The binder covers a largely helical patch of the bacterial ribonuclease VapC. A loop and the adjoining helix present prolines and aliphatic side chains among polar ones, and a second helix adds an acidic edge.

Target sequence: MIVLDTNVLSEMMRSRPDPRVIGWLNRQALERLWITSVTVFESRFGIERMAAGRRKSEIDAQYHGVVAEDLRGRVLDLDERAAELAASIGARLQSAGRPIQVNDLLIAGMVSARDATLATRNVRHFDDTGIRTVDPWEG

Starting minibinder, 65 residues: MKKYDELSDRELVREFKRLLRRLRKKGSPSNRWLYFKIMRMLERGEDLDKVEFYVRIFEAAVENE

Predicted structure:
């Protein structure tokens, strides 16, 4: 299972995405590609805040094309196990003086609960969480 | 690439579909995300320059396996 973060989803939504990212995605089996409900929130919130107009409508259509069609609606939910793991990771990092943003923490919990790999450009944001990461731009 | 420059739009769509089906069967896994994306782009009549952009990425990905 490969979980795509918001930056990877945003790249998939571009009209001419980076070929390294698309090539990396293509090497993965389709059924292995997921996003989290946190990524859904981040992407939808960004779109909902845009001024009404053609640009917003275009980005909204790109979002639905990627999530519903390219990913076939594969979204991980924040369930009880993921929430417990996120809390455990967060407490450990806070005690070490290395707190992370709550959205990244929730993503880490969901990834950890599934023993998955997170595809992210921001590998360093997840240092010390204990989850596996890969940078699709690095190949 | 020279071959595609000499084709009408209808012929080019047909040739892209034929190539995509061969690449899907040749590559592993056969259920490639990019195959389905490009096929949907063709069905929608999206810009053929954009379609070719993705076709070349898919072709390179299969060849480098």
């Amino acid at each position: 299972m490969i979980v795509l973060d918001t930056n990877v989803l945003s790249e998939m939504m571009r009209s001419r995405p980076d070929p390294r990212v698309i090539g990396w995605l293509n090497r993965q089996a389709l059924e292995r590609l997921w996003i989290t409900s946190v990524t859904v929130f981040e992407s939808r919130f960004g779109i909902e805040r845009m001024a009404a107009g053609r640009r917003k409508s275009e980005i909204d259509a790109q979002y639905h094309g990627v999530v519903a069609e390219d990913l076939r609606g594969r979204v991980l939910d924040l369930d009880e196990r993921a929430a417990e793991l996120a809390a455990s990771i967060g407490a450990r990092l806070q005690s070490a003086g290395r707190p992370i943003q709550v959205n990244d923490l929730l993503i880490a919990g969901m990834v950890s609960a599934r023993d998955a790999t997170l595809a992210t450009r921001n590998v360093r944001h997840f240092d010390d969480t204990g989850i596996r990461t890969v940078d699709p731009w690095e190949g | 690439m020279k071959k595609y420059d000499e084709l009408s739009d209808r012929e080019l769509v047909r040739e892209f579909k034929r190539l995509l089906r061969r690449l899907r069967k040749k590559g592993s896994p056969s259920n490639r995300w990019l195959y389905f994306k490009i096929m949907r782009m063709l069905e929608r009549g999206e810009d053929l320059d954009k379609v070719e952009f993705y076709v070349r990425i898919f072709e390179a990905a299969v060849e480098n396996e």

All structures and outcomes here are computed, and none has been tested by experiment. Each mutant is made from the working design, the best so far, and compared with it.

W to V at position 33, in the binder's second helix, is expected to weaken binding. Valine is smaller and less suited to a helix, but neither this mutant nor the starting design has a reliable placement on the target, so contacts cannot explain the result.

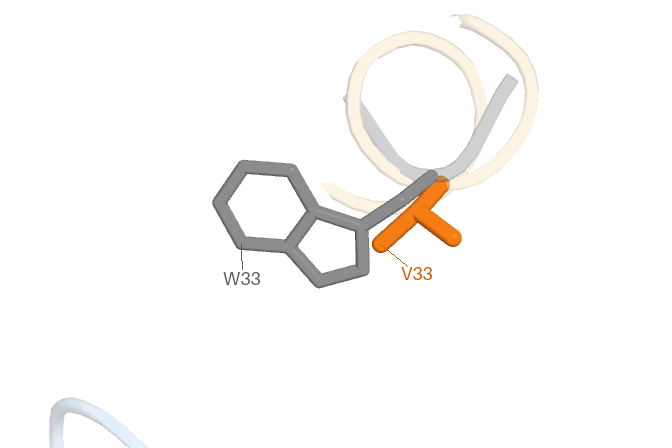
W to V at position 33, with the old binder laid onto the new pose, the old side chain gray and the new orange; target residues, blue in close-ups, are too distant to appear. Only one of the repeated predictions is pictured each time, with dashes for its possible hydrogen bonds; only those that persist from model to model count as bonds in the text.

By the model's reckoning, the mutant with F to Y at position 36 is a weaker binder than the working design. It adds a hydroxyl on the second helix, and its placement remains uncertain.

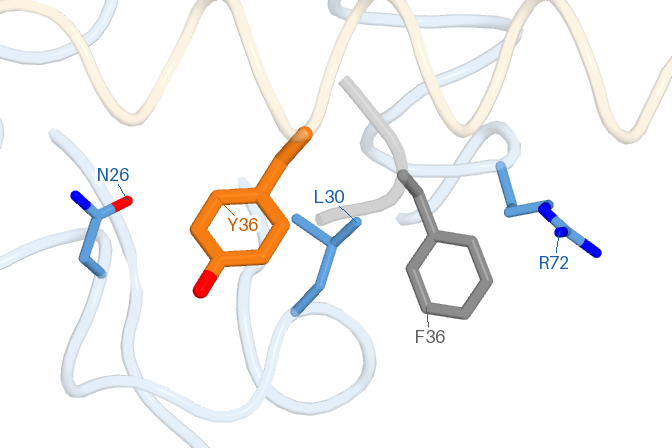
F to Y at position 36, with target N26, L30 and R72.

With R to L at position 32, the predicted hold on the target is looser. The second helix trades a positive charge for a hydrophobic group, with no dependable contacts to interpret.

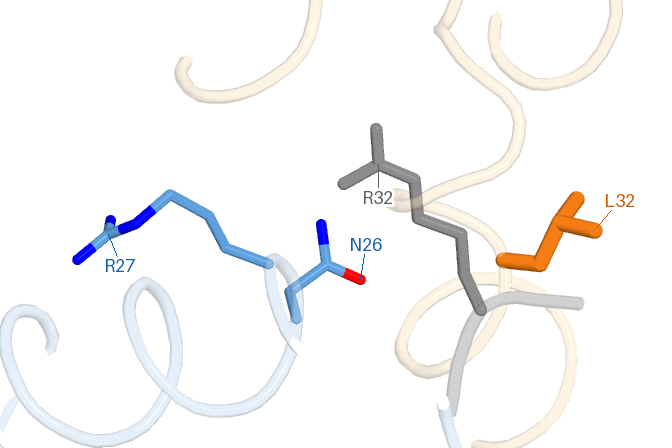
R to L at position 32, with target N26 and R27.

Together, N to F at position 31 and I to V at position 57 are expected to weaken binding. One lies in a loop and the other in the third helix. The docking stays unresolved, and their effects cannot be separated.

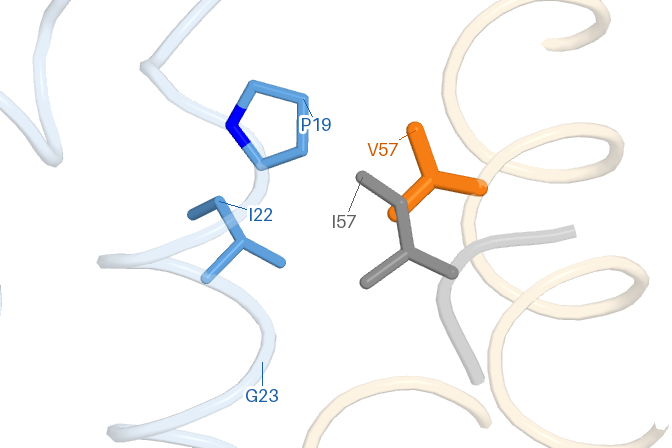
I to V at position 57, with target P19, I22 and G23.

The model rates N to L at position 31 as giving a weaker binder. Again, a hydrophobic residue in this loop fails to settle the complex, and the starting sequence remains the working design.

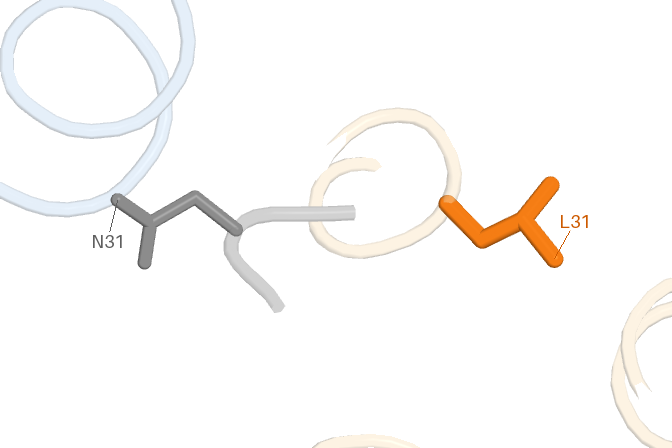
N to L at position 31, with the old binder laid onto the new pose and no target residue near enough to draw.

With F to Y at position 53, the predicted hold is tighter. The binder now takes a definite position, with Y53 on its third helix resting against target R16 and P17 and hydrogen bonding to the backbone of P17. Tyrosine adds only a hydroxyl, so that bond plausibly fixes the ring in place. The substitution is carried forward.

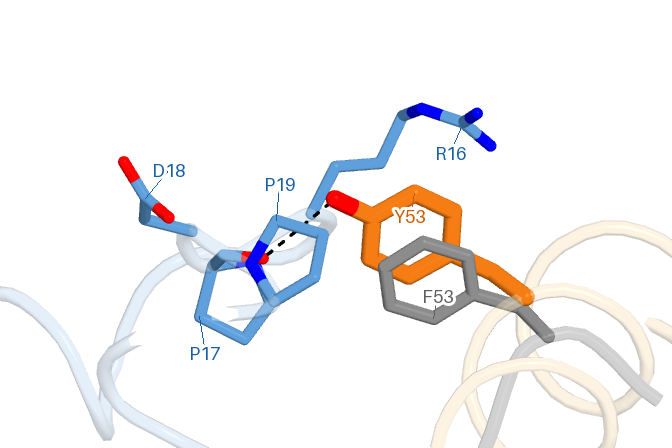
F to Y at position 53, with target R16, P17, D18 and P19.

L to W at position 34 is expected to weaken binding greatly. On the binder's second helix, L34 fits against target I22 and N26, and its backbone hydrogen bonds to N26. With tryptophan, the binder can no longer be placed reliably, perhaps because the bulky ring prevents this close approach.

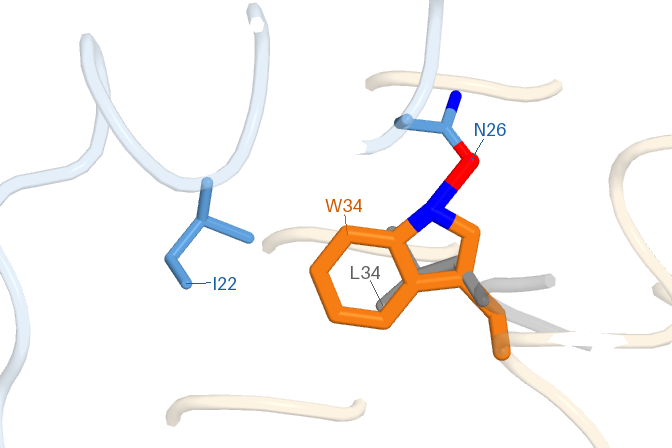
L to W at position 34, with target I22 and N26.

The mutant combining S to Q at position 30 with R to N at position 44 is modelled as a weaker binder. In the working design, loop residue S30 hydrogen bonds to the backbone of target N26 and lies against target R27, while R44 on the second helix forms a salt bridge with target E69. The mutant has no settled placement, and either substitution, or both, could be responsible.

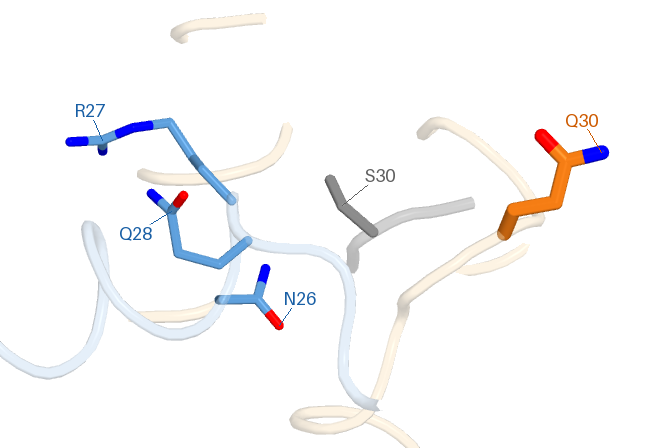
S to Q at position 30, with the mutant laid onto the earlier pose beside target N26, R27 and Q28.

With W to Y at position 33, the computed hold is tighter. Tryptophan contacts target I22, L25, N26, L30 and D70. Tyrosine keeps I22, L25 and D70, gives up N26 and L30, reaches target M12 and hydrogen bonds to D70. This site seems to suit a ring with a polar tip, which valine also lacks, although valine was tried before Y53 was present. Elsewhere, binder R32 gains a salt bridge with target E31, and binder S30 loses its packing against target R27. Y33 joins the working design.

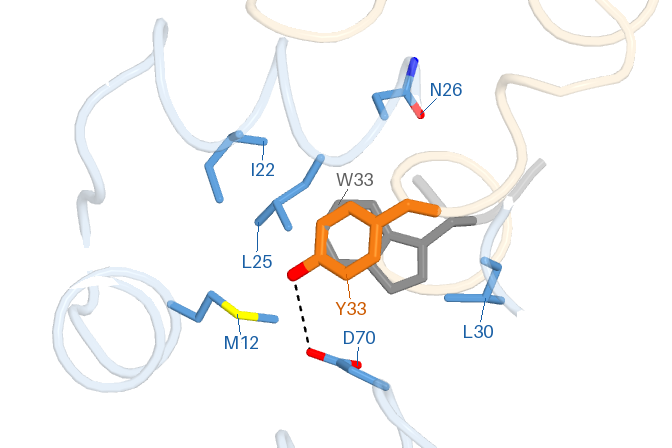
W to Y at position 33, with target M12, I22, L25, N26, L30 and D70.

E to M at position 46 is expected to leave binding about as it is. Neither side chain at this loop position makes lasting contact with the target, which probably explains the indifference. Glutamate stays.

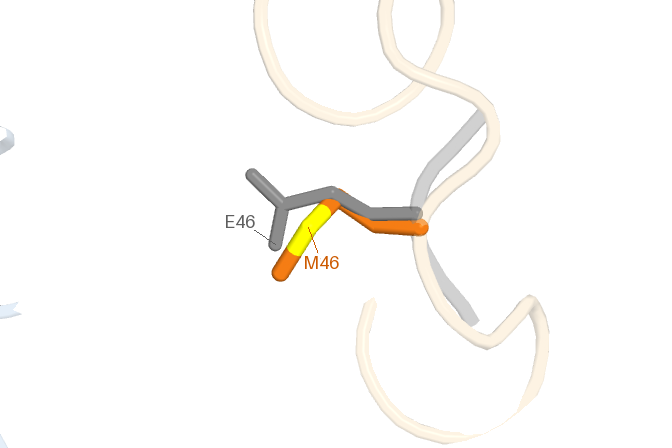
E to M at position 46, with no target residue near enough to draw.

By the model's reckoning, R to H at position 32 gives about as good a binder as the working design. The salt bridge to target E31 disappears, and histidine only grazes target N26. Binder R40 also ceases to sit near the like charge of target R72, so the effects may offset, or the bridge may be worth little. The substitution is not kept.

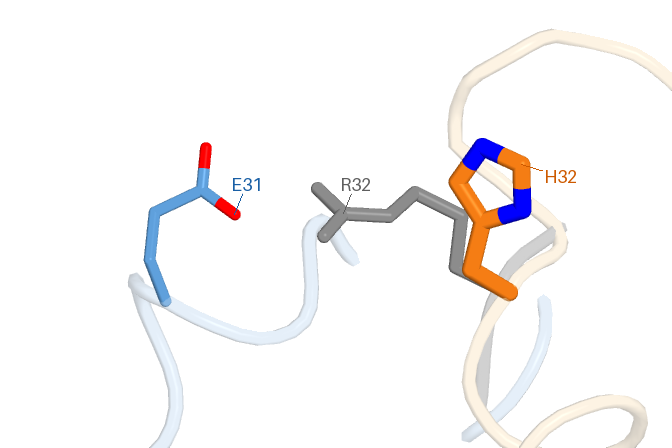
R to H at position 32, with target E31.

With R to N at position 44 alone, the predicted hold is about the same. The salt bridge with target E69 dwindles to a glancing contact, suggesting that it is dispensable in this design. Arginine is retained.

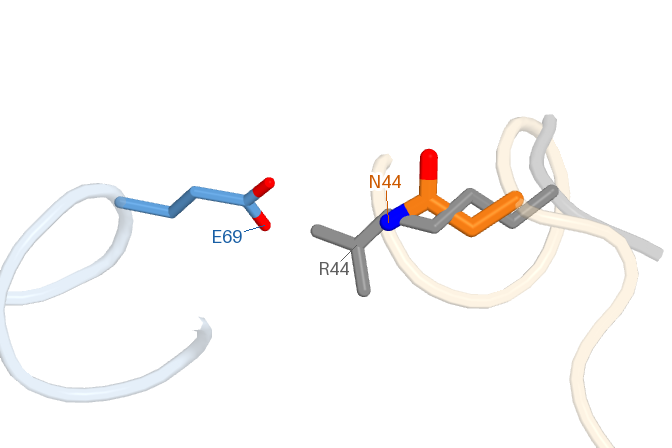
R to N at position 44, with target E69.

L to Q at position 34, paired with K to A at position 50, is expected to weaken binding sharply. Beforehand, binder L34 meets target I22 and N26, and K50 on the third helix leans on target S15; afterward, no reliable arrangement emerges. Putting a polar group against target I22 is a plausible cause, but the loss of the lysine may contribute.

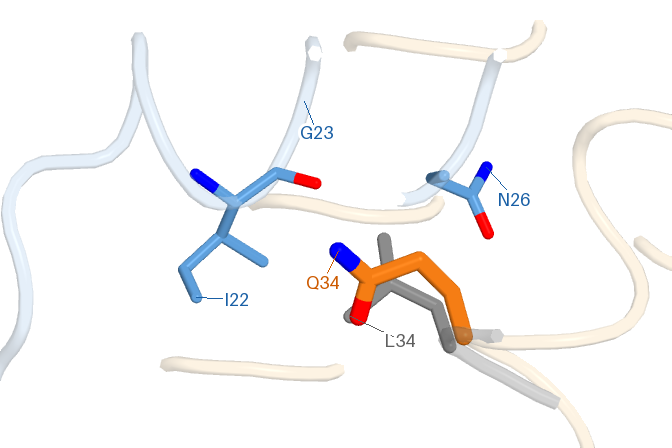
L to Q at position 34, with the mutant laid onto the earlier pose beside target I22, G23 and N26.

The mutant with Y to L at position 53 is modelled as a far weaker binder. Leucine has neither the ring that covers target R16 and P17 nor a hydroxyl for the P17 backbone, and the docking becomes uncertain. Phenylalanine also leaves it uncertain in the starting design, so hydrophobic bulk alone appears insufficient.

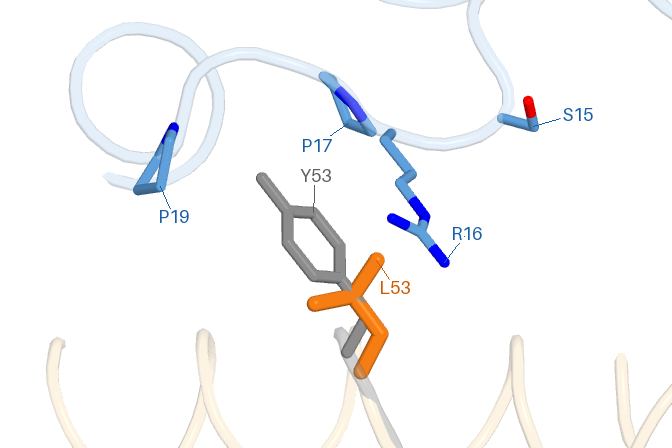
Y to L at position 53, with target S15, R16, P17 and P19.

With Y to K at position 35, the predicted hold is looser. Neither residue consistently touches the target, so the contacts offer no explanation. An effect on the binder's own second helix, already rich in positive charge, is possible.

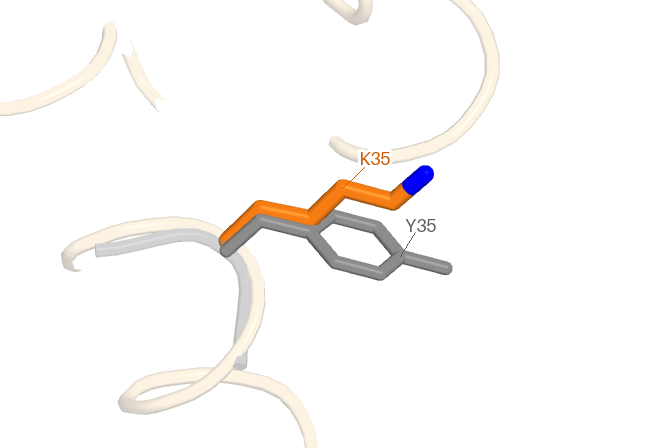
Y to K at position 35, with no target residue near enough to draw.

S to Q at position 30, together with R to S at position 32, is expected to improve binding. Binder position 30 shifts from light contact with target N26, R27 and Q28 to light contact with Q28 and A29. Position 32 gives up its salt bridge to target E31 and just brushes target N26 and L30. Meanwhile, the backbone of binder Y33 gains a hydrogen bond to target N26, so the benefit may come from a better seated helix. Neither substitution can be credited alone, and both are kept.

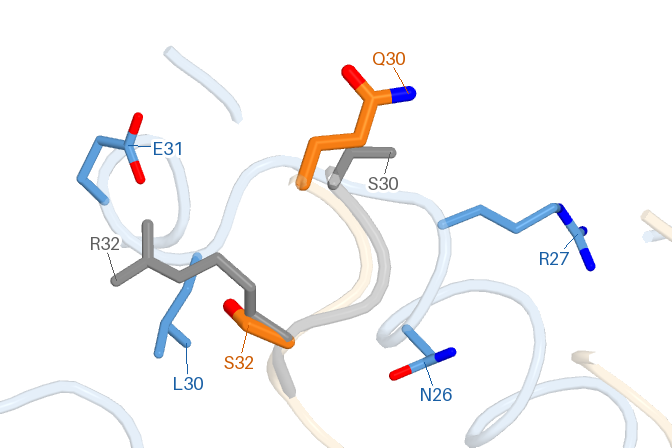
R to S at position 32 and S to Q at position 30, with target N26, R27, L30 and E31.

The best design overall carries Q30, S32, Y33 and Y53, and is predicted to bind far better than the start, with a confidently modelled interface.

Its sequence: MKKYDELSDRELVREFKRLLRRLRKKGSPQNSYLYFKIMRMLERGEDLDKVEYYVRIFEAAVENE

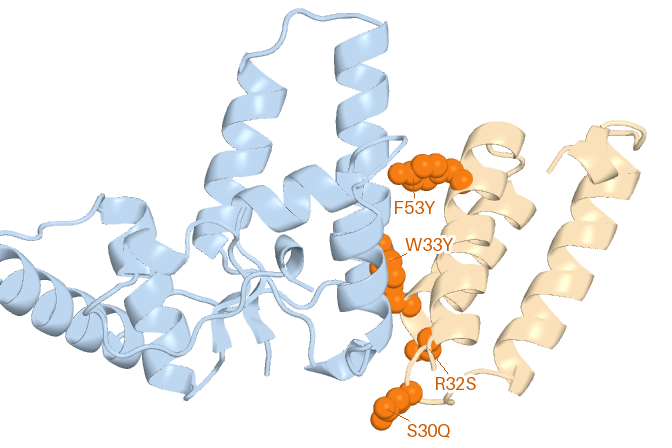
The whole final complex, with the target pale blue, the binder pale orange and side chains that differ from the start as orange spheres.

The predictions favor an interface built around binder positions 33, 34 and 53. Tyrosine suits 33, where it covers target M12, I22 and L25 and bonds to D70, and also 53, where it lies along target R16 and P17 and bonds to the backbone. Leucine suits 34, against target I22, with the binder backbone at 33 and 34 close enough to hydrogen bond to target N26.

Around this core, binder N31 meets target N26, binder Y54 and I57 cover the patch of target P17, P19 and I22, and binder K37 and R40 form salt bridges with target D70, though none of these is tested singly in a well-placed design. The salt bridges from binder positions 32 and 44 appear optional, and glutamine at 30 with serine at 32 is favored as a pair. The predictions argue against a much bulkier residue at 34, and possibly a polar one, against losing the hydroxyl-bearing ring at 53, and against lysine at 35, even though that position makes no lasting contact with the target.